# Reshaping a minibinder's interface with an ABM domain-containing protein

The target is an ABM domain-containing protein from Flavobacteriales.

Target sequence: MRLPDPSLELQPGHKVVVFVHHLVPGLDAEELDKYRHMDDATLEAARAIPGHLGHEFASNDKGTVFMSYWENDDAVAQWAQHPLHQEAKRLGHAVWYEAYRTMVCTVDHHRLKT

Starting binder sequence: GTVNLTKDEYLEKFAPGAESEEMRDFVLRSFGLDPDDDAPIPVKGSKRQMEIAKIMVEAFKNYQKWSEEEKKEYN

Here is the predicted structure of the unmutated complex.
């Protein structure tokens, strides 16, 4: 996926959920496969939330920065309470992530060059 | 490529482990479908969608065991 995604049309007042993380070192192939499938499942379920606008991310050997974009606080709240997302957070906390940071932000200004 | 499935056909194909009405509703809503809408569902067959649905079913089964206190922890 090439950044930035030119189809993302953000504006002041839109919400950004930022998730910065890196995995526990040495997770075996079976556990990594479970992680990848859950990651894909949560992306699919997030798209189904009314007000989901999209996401962008980048990863390297130090970890991942993941940003999801939402129309308003109600959309963010619906996703936060979604049972699949709740289970993903439990497994992430207990099994997959060595460290992570989550932030909920509001866009004050947006500019895009394509 | 696209076939139209009934809701029951869709669930049988993509989420055969979703045996309760609550689980079936959860899977449908997670794919952006309305459980109360009987309109045919347009589908391209996808291995990815079947694997995602397995994860959704397993996650919901685990979530059903959560206490209200546990749900607050990960809100």
């Amino acid at each position: 996926m090439r950044l930035p995604d030119p189809s993302l049309e953000l504006q002041p007042g839109h919400k950004v959920v930022v998730f910065v993380h890196h995995l526990v070192p040495g997770l075996d192939a079976e556990e990594l496969d479970k992680y990848r499938h859950m990651d894909d499942a949560t992306l699919e379920a997030a798209r189904a939330i009314p007000g989901h606008l999209g996401h962008e991310f980048a990863s390297n050997d130090k970890g991942t920065v993941f940003m999801s974009y939402w129309e308003n606080d109600d959309a963010v709240a619906q996703w936060a309470q979604h049972p699949l997302h709740q289970e993903a957070k439990r497994l992430g906390h207990a099994v997959w992530y060595e460290a992570y940071r989550t932030m909920v932000c509001t866009v004050d200004h947006h500019r895009l060059k394509t | 490529g696209t076939v139209n499935l009934t809701k029951d056909e869709y669930l049988e194909k993509f989420a055969p482990g979703a045996e309760s009405e609550e689980m079936r509703d959860f899977v449908l809503r997670s794919f952006g479908l309305d459980p109360d809408d009987d309109a045919p569902i347009p589908v391209k067959g996808s291995k990815r969608q079947m694997e995602i649905a397995k994860i959704m079913v397993e996650a919901f089964k685990n979530y059903q065991k959560w206490s209200e206190e546990e749900k607050k922890e990960y809100n």

All structures and outcomes here are computed predictions, with no experimental confirmation.

## The second helix and the C-terminal end

The first step mutates binder Phe26 to Ser and Asn62 to Gln. With these mutations, the binder likely ranks far below the starting design. Phe26 rests against target His82, Pro83 and Leu84, and Asn62 hydrogen-bonds to target Glu87. The variant cannot be placed reliably; serine may leave the first patch uncovered, though the longer glutamine could also contribute.

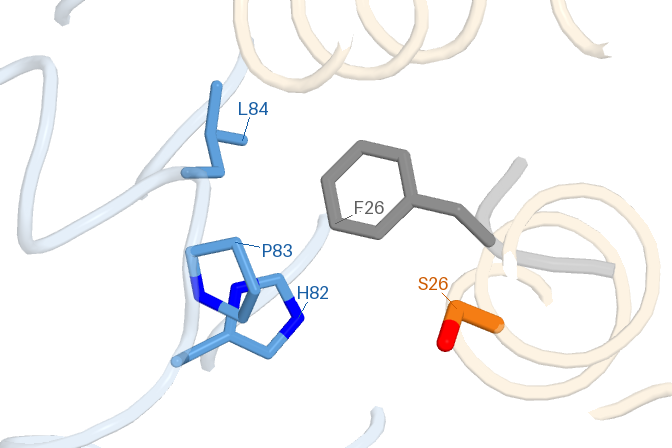
Binder Phe26 to Ser, overlaid on the earlier pose by target His82, Pro83 and Leu84, with the old side chain gray, the new orange and target residues blue. Each close-up shows one of several predicted models, with close polar atoms joined by dashes; the text counts only contacts that most of the models share.

The starting design remains the parent sequence, the best so far, and next receives Phe26 to Leu and Tyr74 to Arg. The predicted effect on binding is strongly unfavorable, and no dependable complex emerges. Leucine lacks the flat ring of Phe26. Tyr74 lies against target Lys89, Arg90 and His93, where an arginine may be repelled.

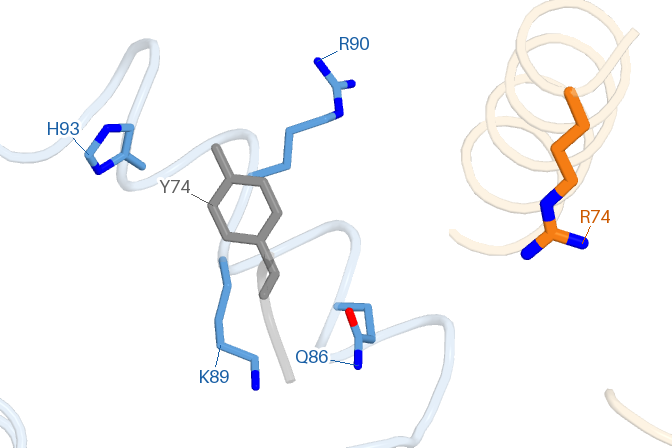
Binder Tyr74 to Arg, overlaid on the earlier pose by target Lys89, Arg90 and His93.

Mutating binder Lys71 to Gln is expected to lower binding. This lysine in the fourth helix only grazes target Gln86, yet the variant's position on the target becomes uncertain. The contacts do not explain the loss.

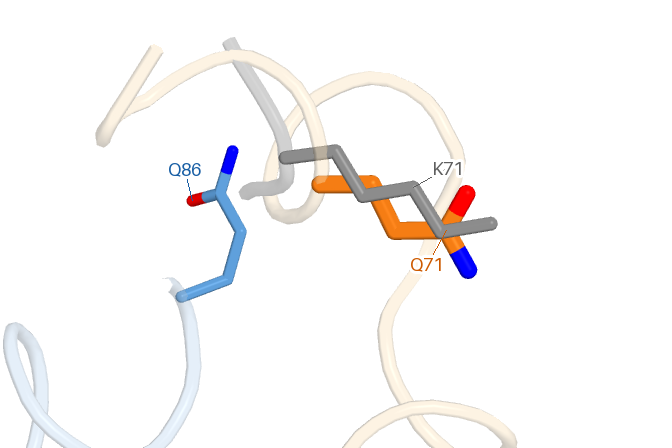
Binder Lys71 to Gln, near target Gln86.

The next step changes binder Trp66 to Tyr and Asn75 to Gln, and the predicted grip is tighter than before. In the loop, Tyr66 keeps the ring's contact with target Gln86 and Arg90 and adds hydrogen bonds to Glu87 and Arg90. The terminal Gln75 makes a backbone hydrogen bond with target Lys89, which Asn75 only brushes. Either mutation could account for the gain, and both enter the parent sequence.

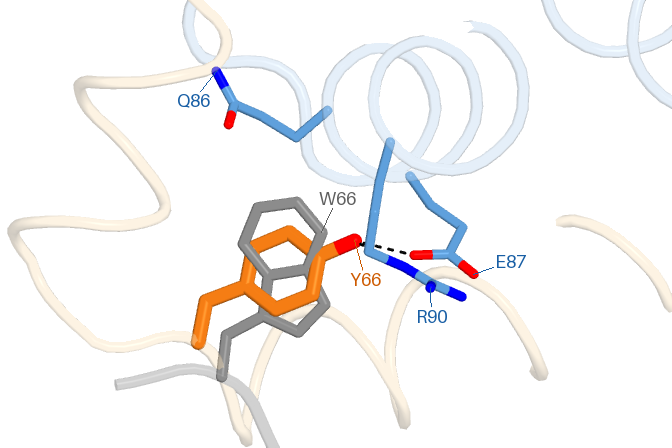
Binder Trp66 to Tyr, beside target Gln86, Glu87 and Arg90.

## The third helix and its aromatic neighbors

With Arg48 to Leu and Ile55 to Glu, the binder likely ranks far below the parent sequence. Arg48 forms salt bridges with target Asp40 and Glu44, while Ile55 sits against target His37, Met38 and Ala41. The variant has no trustworthy placement, plausibly because it loses the charge pairing and puts an acid on a largely nonpolar patch.

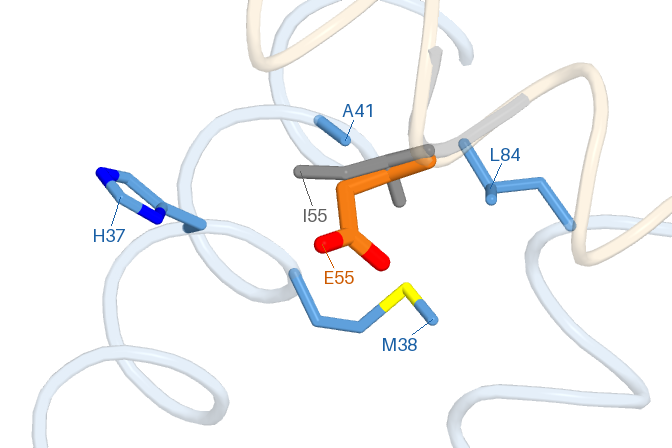
Binder Ile55 to Glu, near target His37, Met38, Ala41 and Leu84.

For binder Phe26 to Ser with Tyr74 to Gln, the computed effect is strongly unfavorable. The pair removes rings that meet target His82, Pro83 and Leu84 at one site and Arg90 at another. Smaller polar side chains probably cannot replace that surface, although the complex is too uncertain to show their contacts.

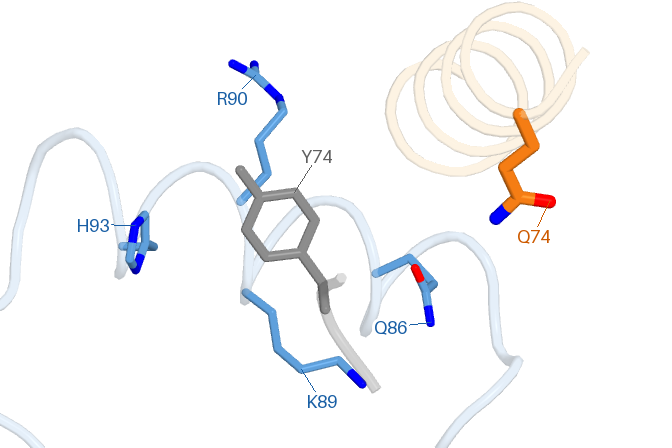
Binder Tyr74 to Gln, overlaid on the earlier pose by target Lys89, Arg90 and His93.

Changing binder Glu51 to Asn and Ala59 to Asn is predicted to lower binding sharply. Glu51 hydrogen-bonds to target His37, and Ala59 tucks against target Leu84 and Glu87. Asparagine may be too short for the first role or too bulky for the second, but there is no reliable structure to check.

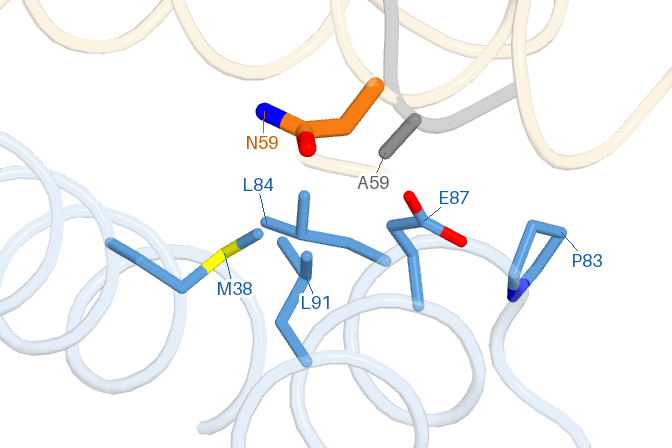
Binder Ala59 to Asn, near target Met38, Leu84 and Glu87.

The variant with binder Phe26 to Ile and Phe31 to Tyr has a far looser modelled grip and no well-defined docking. In the parent sequence, Phe26 covers target His82, Pro83 and Leu84, and Phe31 leans on target Glu44. A branched side chain may fit the first site poorly, or the added hydroxyl may disturb the second.

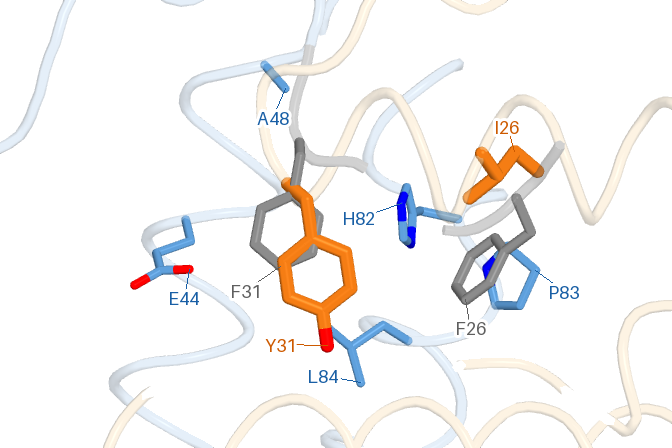
Binder Phe26 to Ile and Phe31 to Tyr, near target Glu44, His82, Pro83 and Leu84.

## The ends of the third helix

With Gly45 to Asp and Tyr66 to Trp, the binder likely ranks alongside the parent sequence, which is retained. Loop position 45 makes no lasting target contact either way. The restored tryptophan hydrogen-bonds to target Glu87 but loses the bond to Arg90, while binder Met56 gains contact with target Glu44. Either ring therefore seems acceptable at position 66.

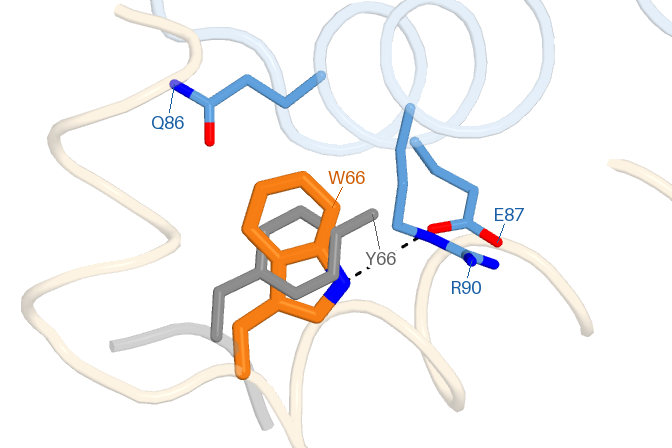
Binder Tyr66 to Trp, beside target Gln86, Glu87 and Arg90.

The following step mutates binder Gln49 to His, and the predicted effect is strongly favorable. Neither residue touches the target consistently, so the contacts leave this gain unexplained. An indirect influence on how the third helix sits is one possibility. His49 joins the parent sequence.

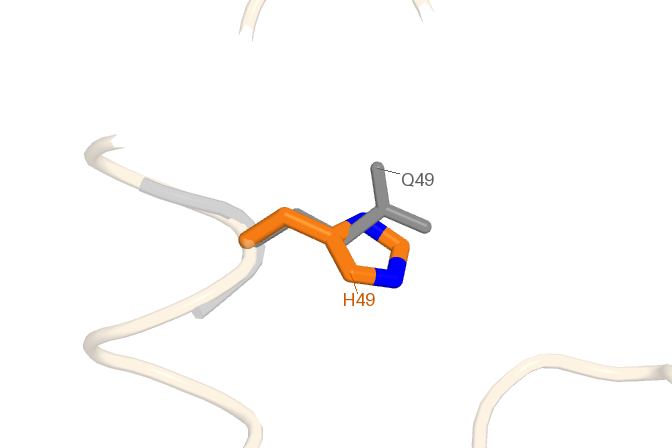
Binder Gln49 to His, with no target residue near enough to draw.

Mutating binder Tyr63 to Phe is expected to leave binding about the same. Both rings lie against target Pro83 and Gln86, which suggests that the hydroxyl adds little here. The parent sequence keeps Tyr63.

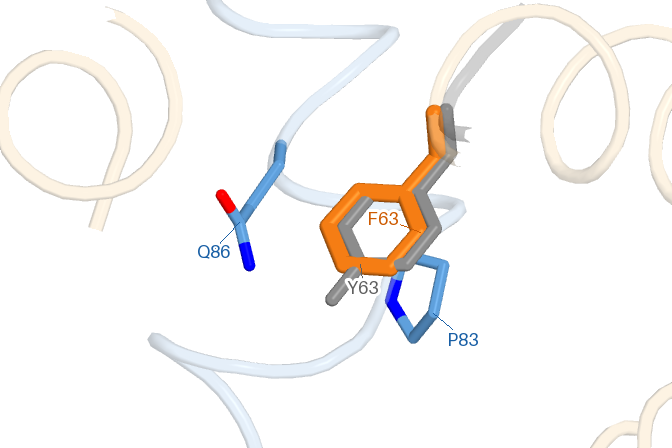
Binder Tyr63 to Phe, beside target Pro83 and Gln86.

## The surfaces facing target Glu44 and Arg90

With binder Ile52 changed to Val, the predicted grip is no tighter or looser than before. Valine, one carbon smaller, still reaches target Ala41 and Glu44 but no longer meets Asp40. That contact appears dispensable, though without a gain Ile52 stays.

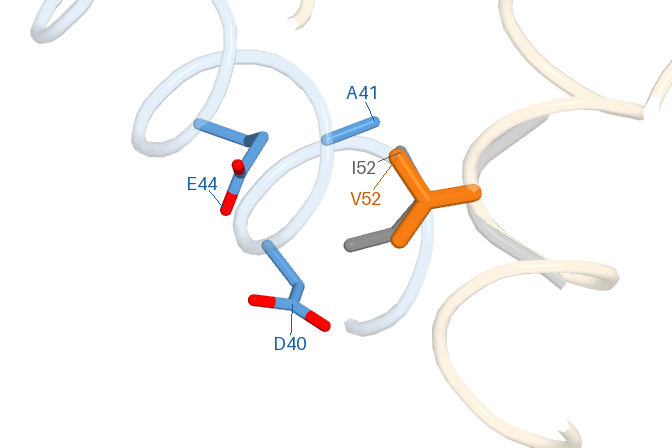
Binder Ile52 to Val, near target Asp40, Ala41 and Glu44.

With Ile52 to Lys and Phe60 to Tyr, the binder likely ranks level with the parent sequence. Lys52 preserves the isoleucine's contacts and forms a salt bridge with target Glu44, but comes near the positive target Arg47. Binder Arg48 gives up that same bridge and that same repulsion, so the charges seem simply to trade roles. Tyr60 meets target Pro83 as phenylalanine does, and neither mutation is kept.

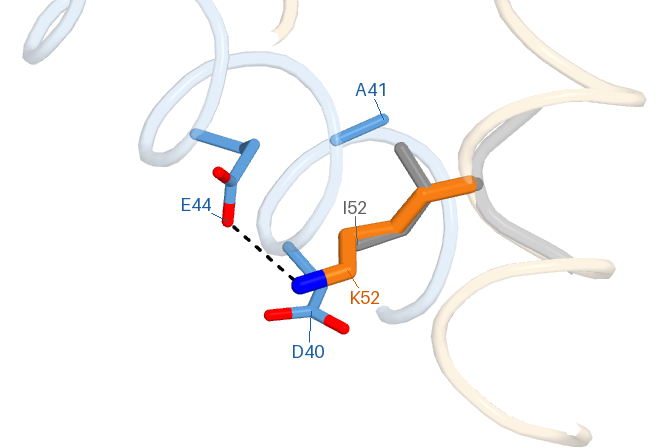
Binder Ile52 to Lys, near target Asp40, Ala41 and Glu44.

For binder Phe31 to Ile with Ile52 to Leu, the computed effect is unfavorable. Position 31 still touches target Glu44, and position 52 still touches target Asp40, Ala41 and Glu44. Unchanged partners offer no explanation, though side-chain shape may matter even when hydrophobic character is conserved.

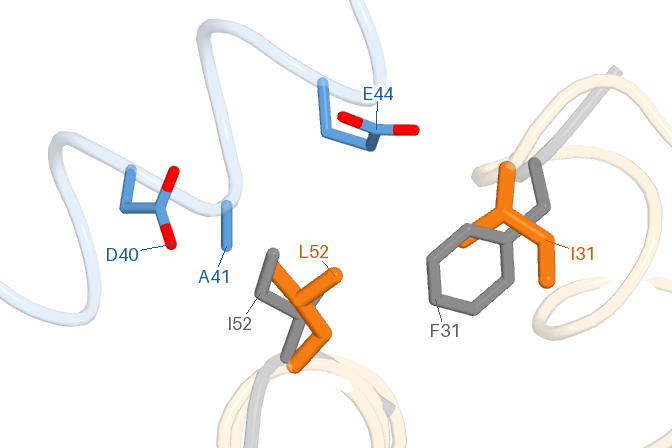
Binder Phe31 to Ile and Ile52 to Leu, beside target Asp40, Ala41 and Glu44.

Changing binder Met56 to Phe and Tyr74 to Phe is predicted to raise binding. Where Met56 touches only target Leu84, Phe56 also reaches Ala41, Glu44 and Ala45, spanning two target helices. Phe74 keeps the tyrosine's contacts and adds packing against target Lys89. Elsewhere, binder Tyr66 gains a hydrogen bond to the backbone of target Gln86, while binder Phe26 and Ile52 lose touch with target Leu84 and Asp40, respectively. Fuller packing at position 56 is a plausible cause, but neither mutation is tested alone. Both enter the parent sequence.

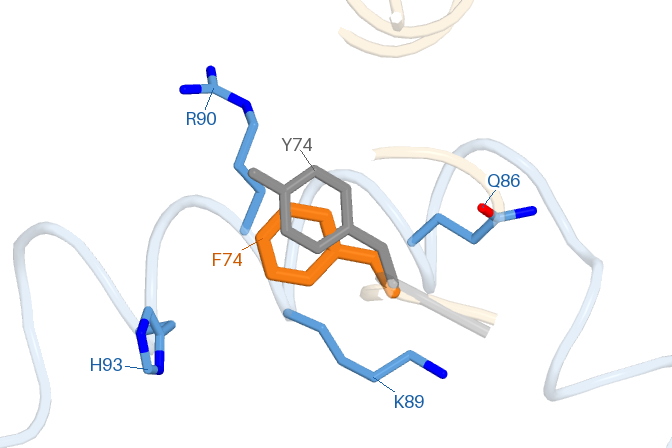
Binder Tyr74 to Phe, near target Gln86, Lys89, Arg90 and His93.

## The loop and the last residue

The variant with binder Tyr66 to Thr and Gln75 to Asn has much the same modelled grip, and is not carried forward. Threonine only skims target Glu87 and Arg90, losing the tyrosine's hydrogen bonds, and binder Phe74 loses its backbone bond with target Lys89. New contacts may compensate: Asn75 hydrogen-bonds to target Gln86 and Lys89, and binder Glu73 and Phe74 reach target His93.

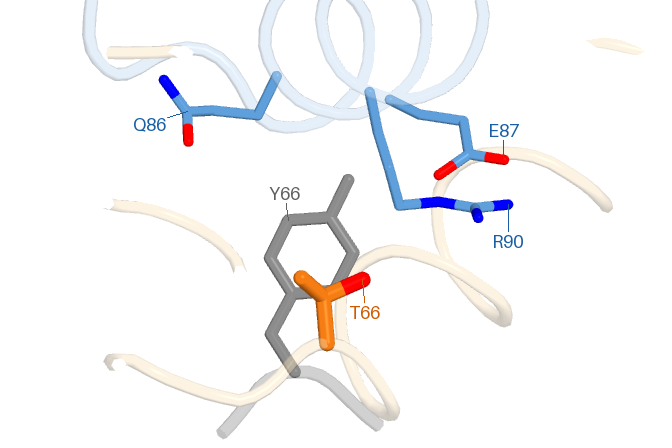
Binder Tyr66 to Thr, near target Gln86, Glu87 and Arg90.

With Gln75 to Thr, the binder likely ranks alongside the parent sequence. Threonine touches target Ala80, replacing a contact with Gln81 and a backbone hydrogen bond with Lys89. The chain's end seems to allow several arrangements, and Gln75 stays.

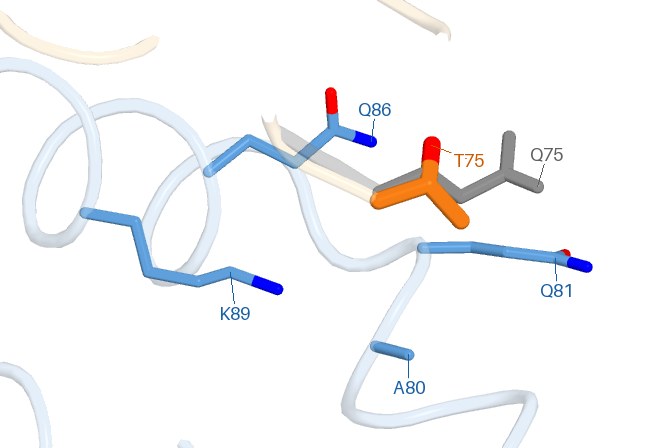
Binder Gln75 to Thr, near target Ala80, Gln81 and Lys89.

## The patches around target His82 and Met38

For binder Phe26 to Thr with Ile55 to Trp, the predicted effect is strongly unfavorable, and the binder has no reliable placement. Threonine may cover target His82 and Pro83 poorly, while tryptophan may overfill the isoleucine's space against target His37, Met38 and Ala41.

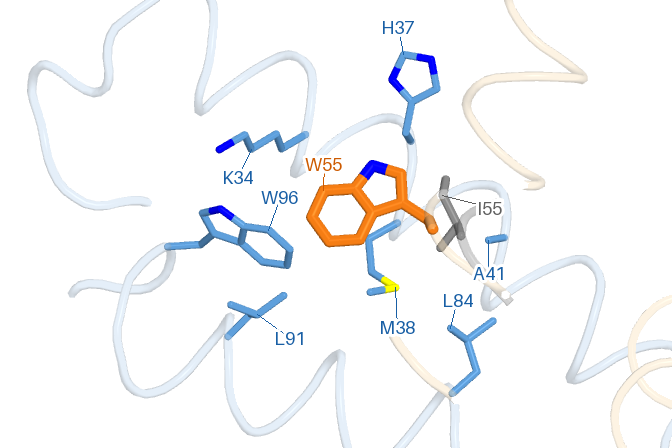
Binder Ile55 to Trp, near target His37, Met38, Ala41 and Leu84.

Mutating binder Ser30 to Arg and Lys71 to Ala is expected to lower binding greatly, and leaves the docking uncertain. Ser30 hydrogen-bonds to target His82, where a long arginine may not fit. Lys71 has only a glancing contact with target Gln86, but replacing it alone is also unfavorable, so either mutation could be responsible.

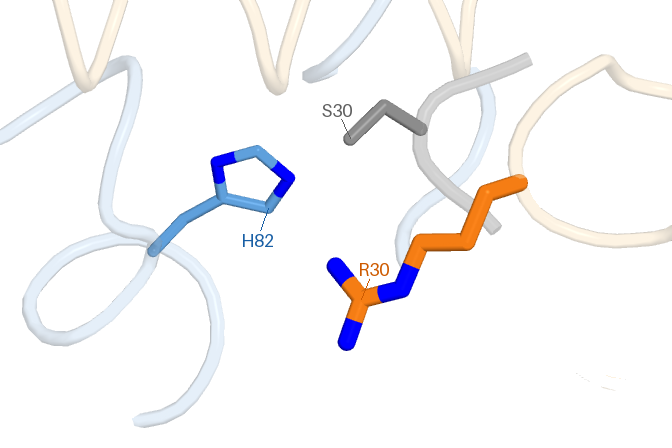
Binder Ser30 to Arg, overlaid on the earlier pose by target His82.

## The whole interface

The best design carries Gln49 to His, Met56 to Phe, Trp66 to Tyr, Tyr74 to Phe and Asn75 to Gln. It ranks far above the start in predicted binding, and its interface is modelled with confidence.

Final binder sequence: GTVNLTKDEYLEKFAPGAESEEMRDFVLRSFGLDPDDDAPIPVKGSKRHMEIAKIFVEAFKNYQKYSEEEKKEFQ

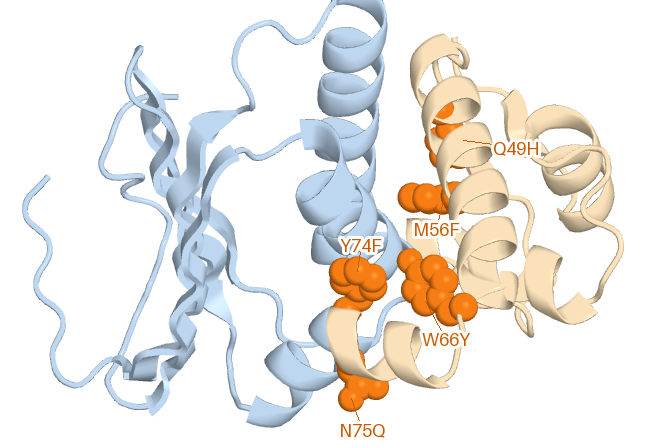
The final complex, with the target pale blue, the binder pale orange and side chains that differ from the start as orange spheres.

The predictions favor a hydrophobic binder face laid across two target helices. Binder Ile52, Ile55 and Phe56 gather around target Ala41, a small Ala59 fits by target Leu84, and rings at binder positions 26, 60 and 63 surround target Pro83. Binder Phe31 meets target Glu44, and a ring at position 74 lies along target Lys89 and Arg90. Polar contacts border this face: binder Arg48 pairs with target Asp40 and Glu44, binder Ser30 with target His82, and binder Asn62 and Tyr66 with target Glu87.

Single mutations also favor His49 and Lys71 in the binder, despite their having little or no target contact. Binder positions 52, 60, 63, 66 and 75 tolerate some variation.

The predictions disfavor removing the binder's rings at 26, 31 or 74, placing an acid or a very large residue at 55, enlarging 30 or 59, and removing the charge at 48. These warnings all come from paired mutations, so each position's share remains uncertain, but every variant lacking Phe26 ranks far below its parent sequence.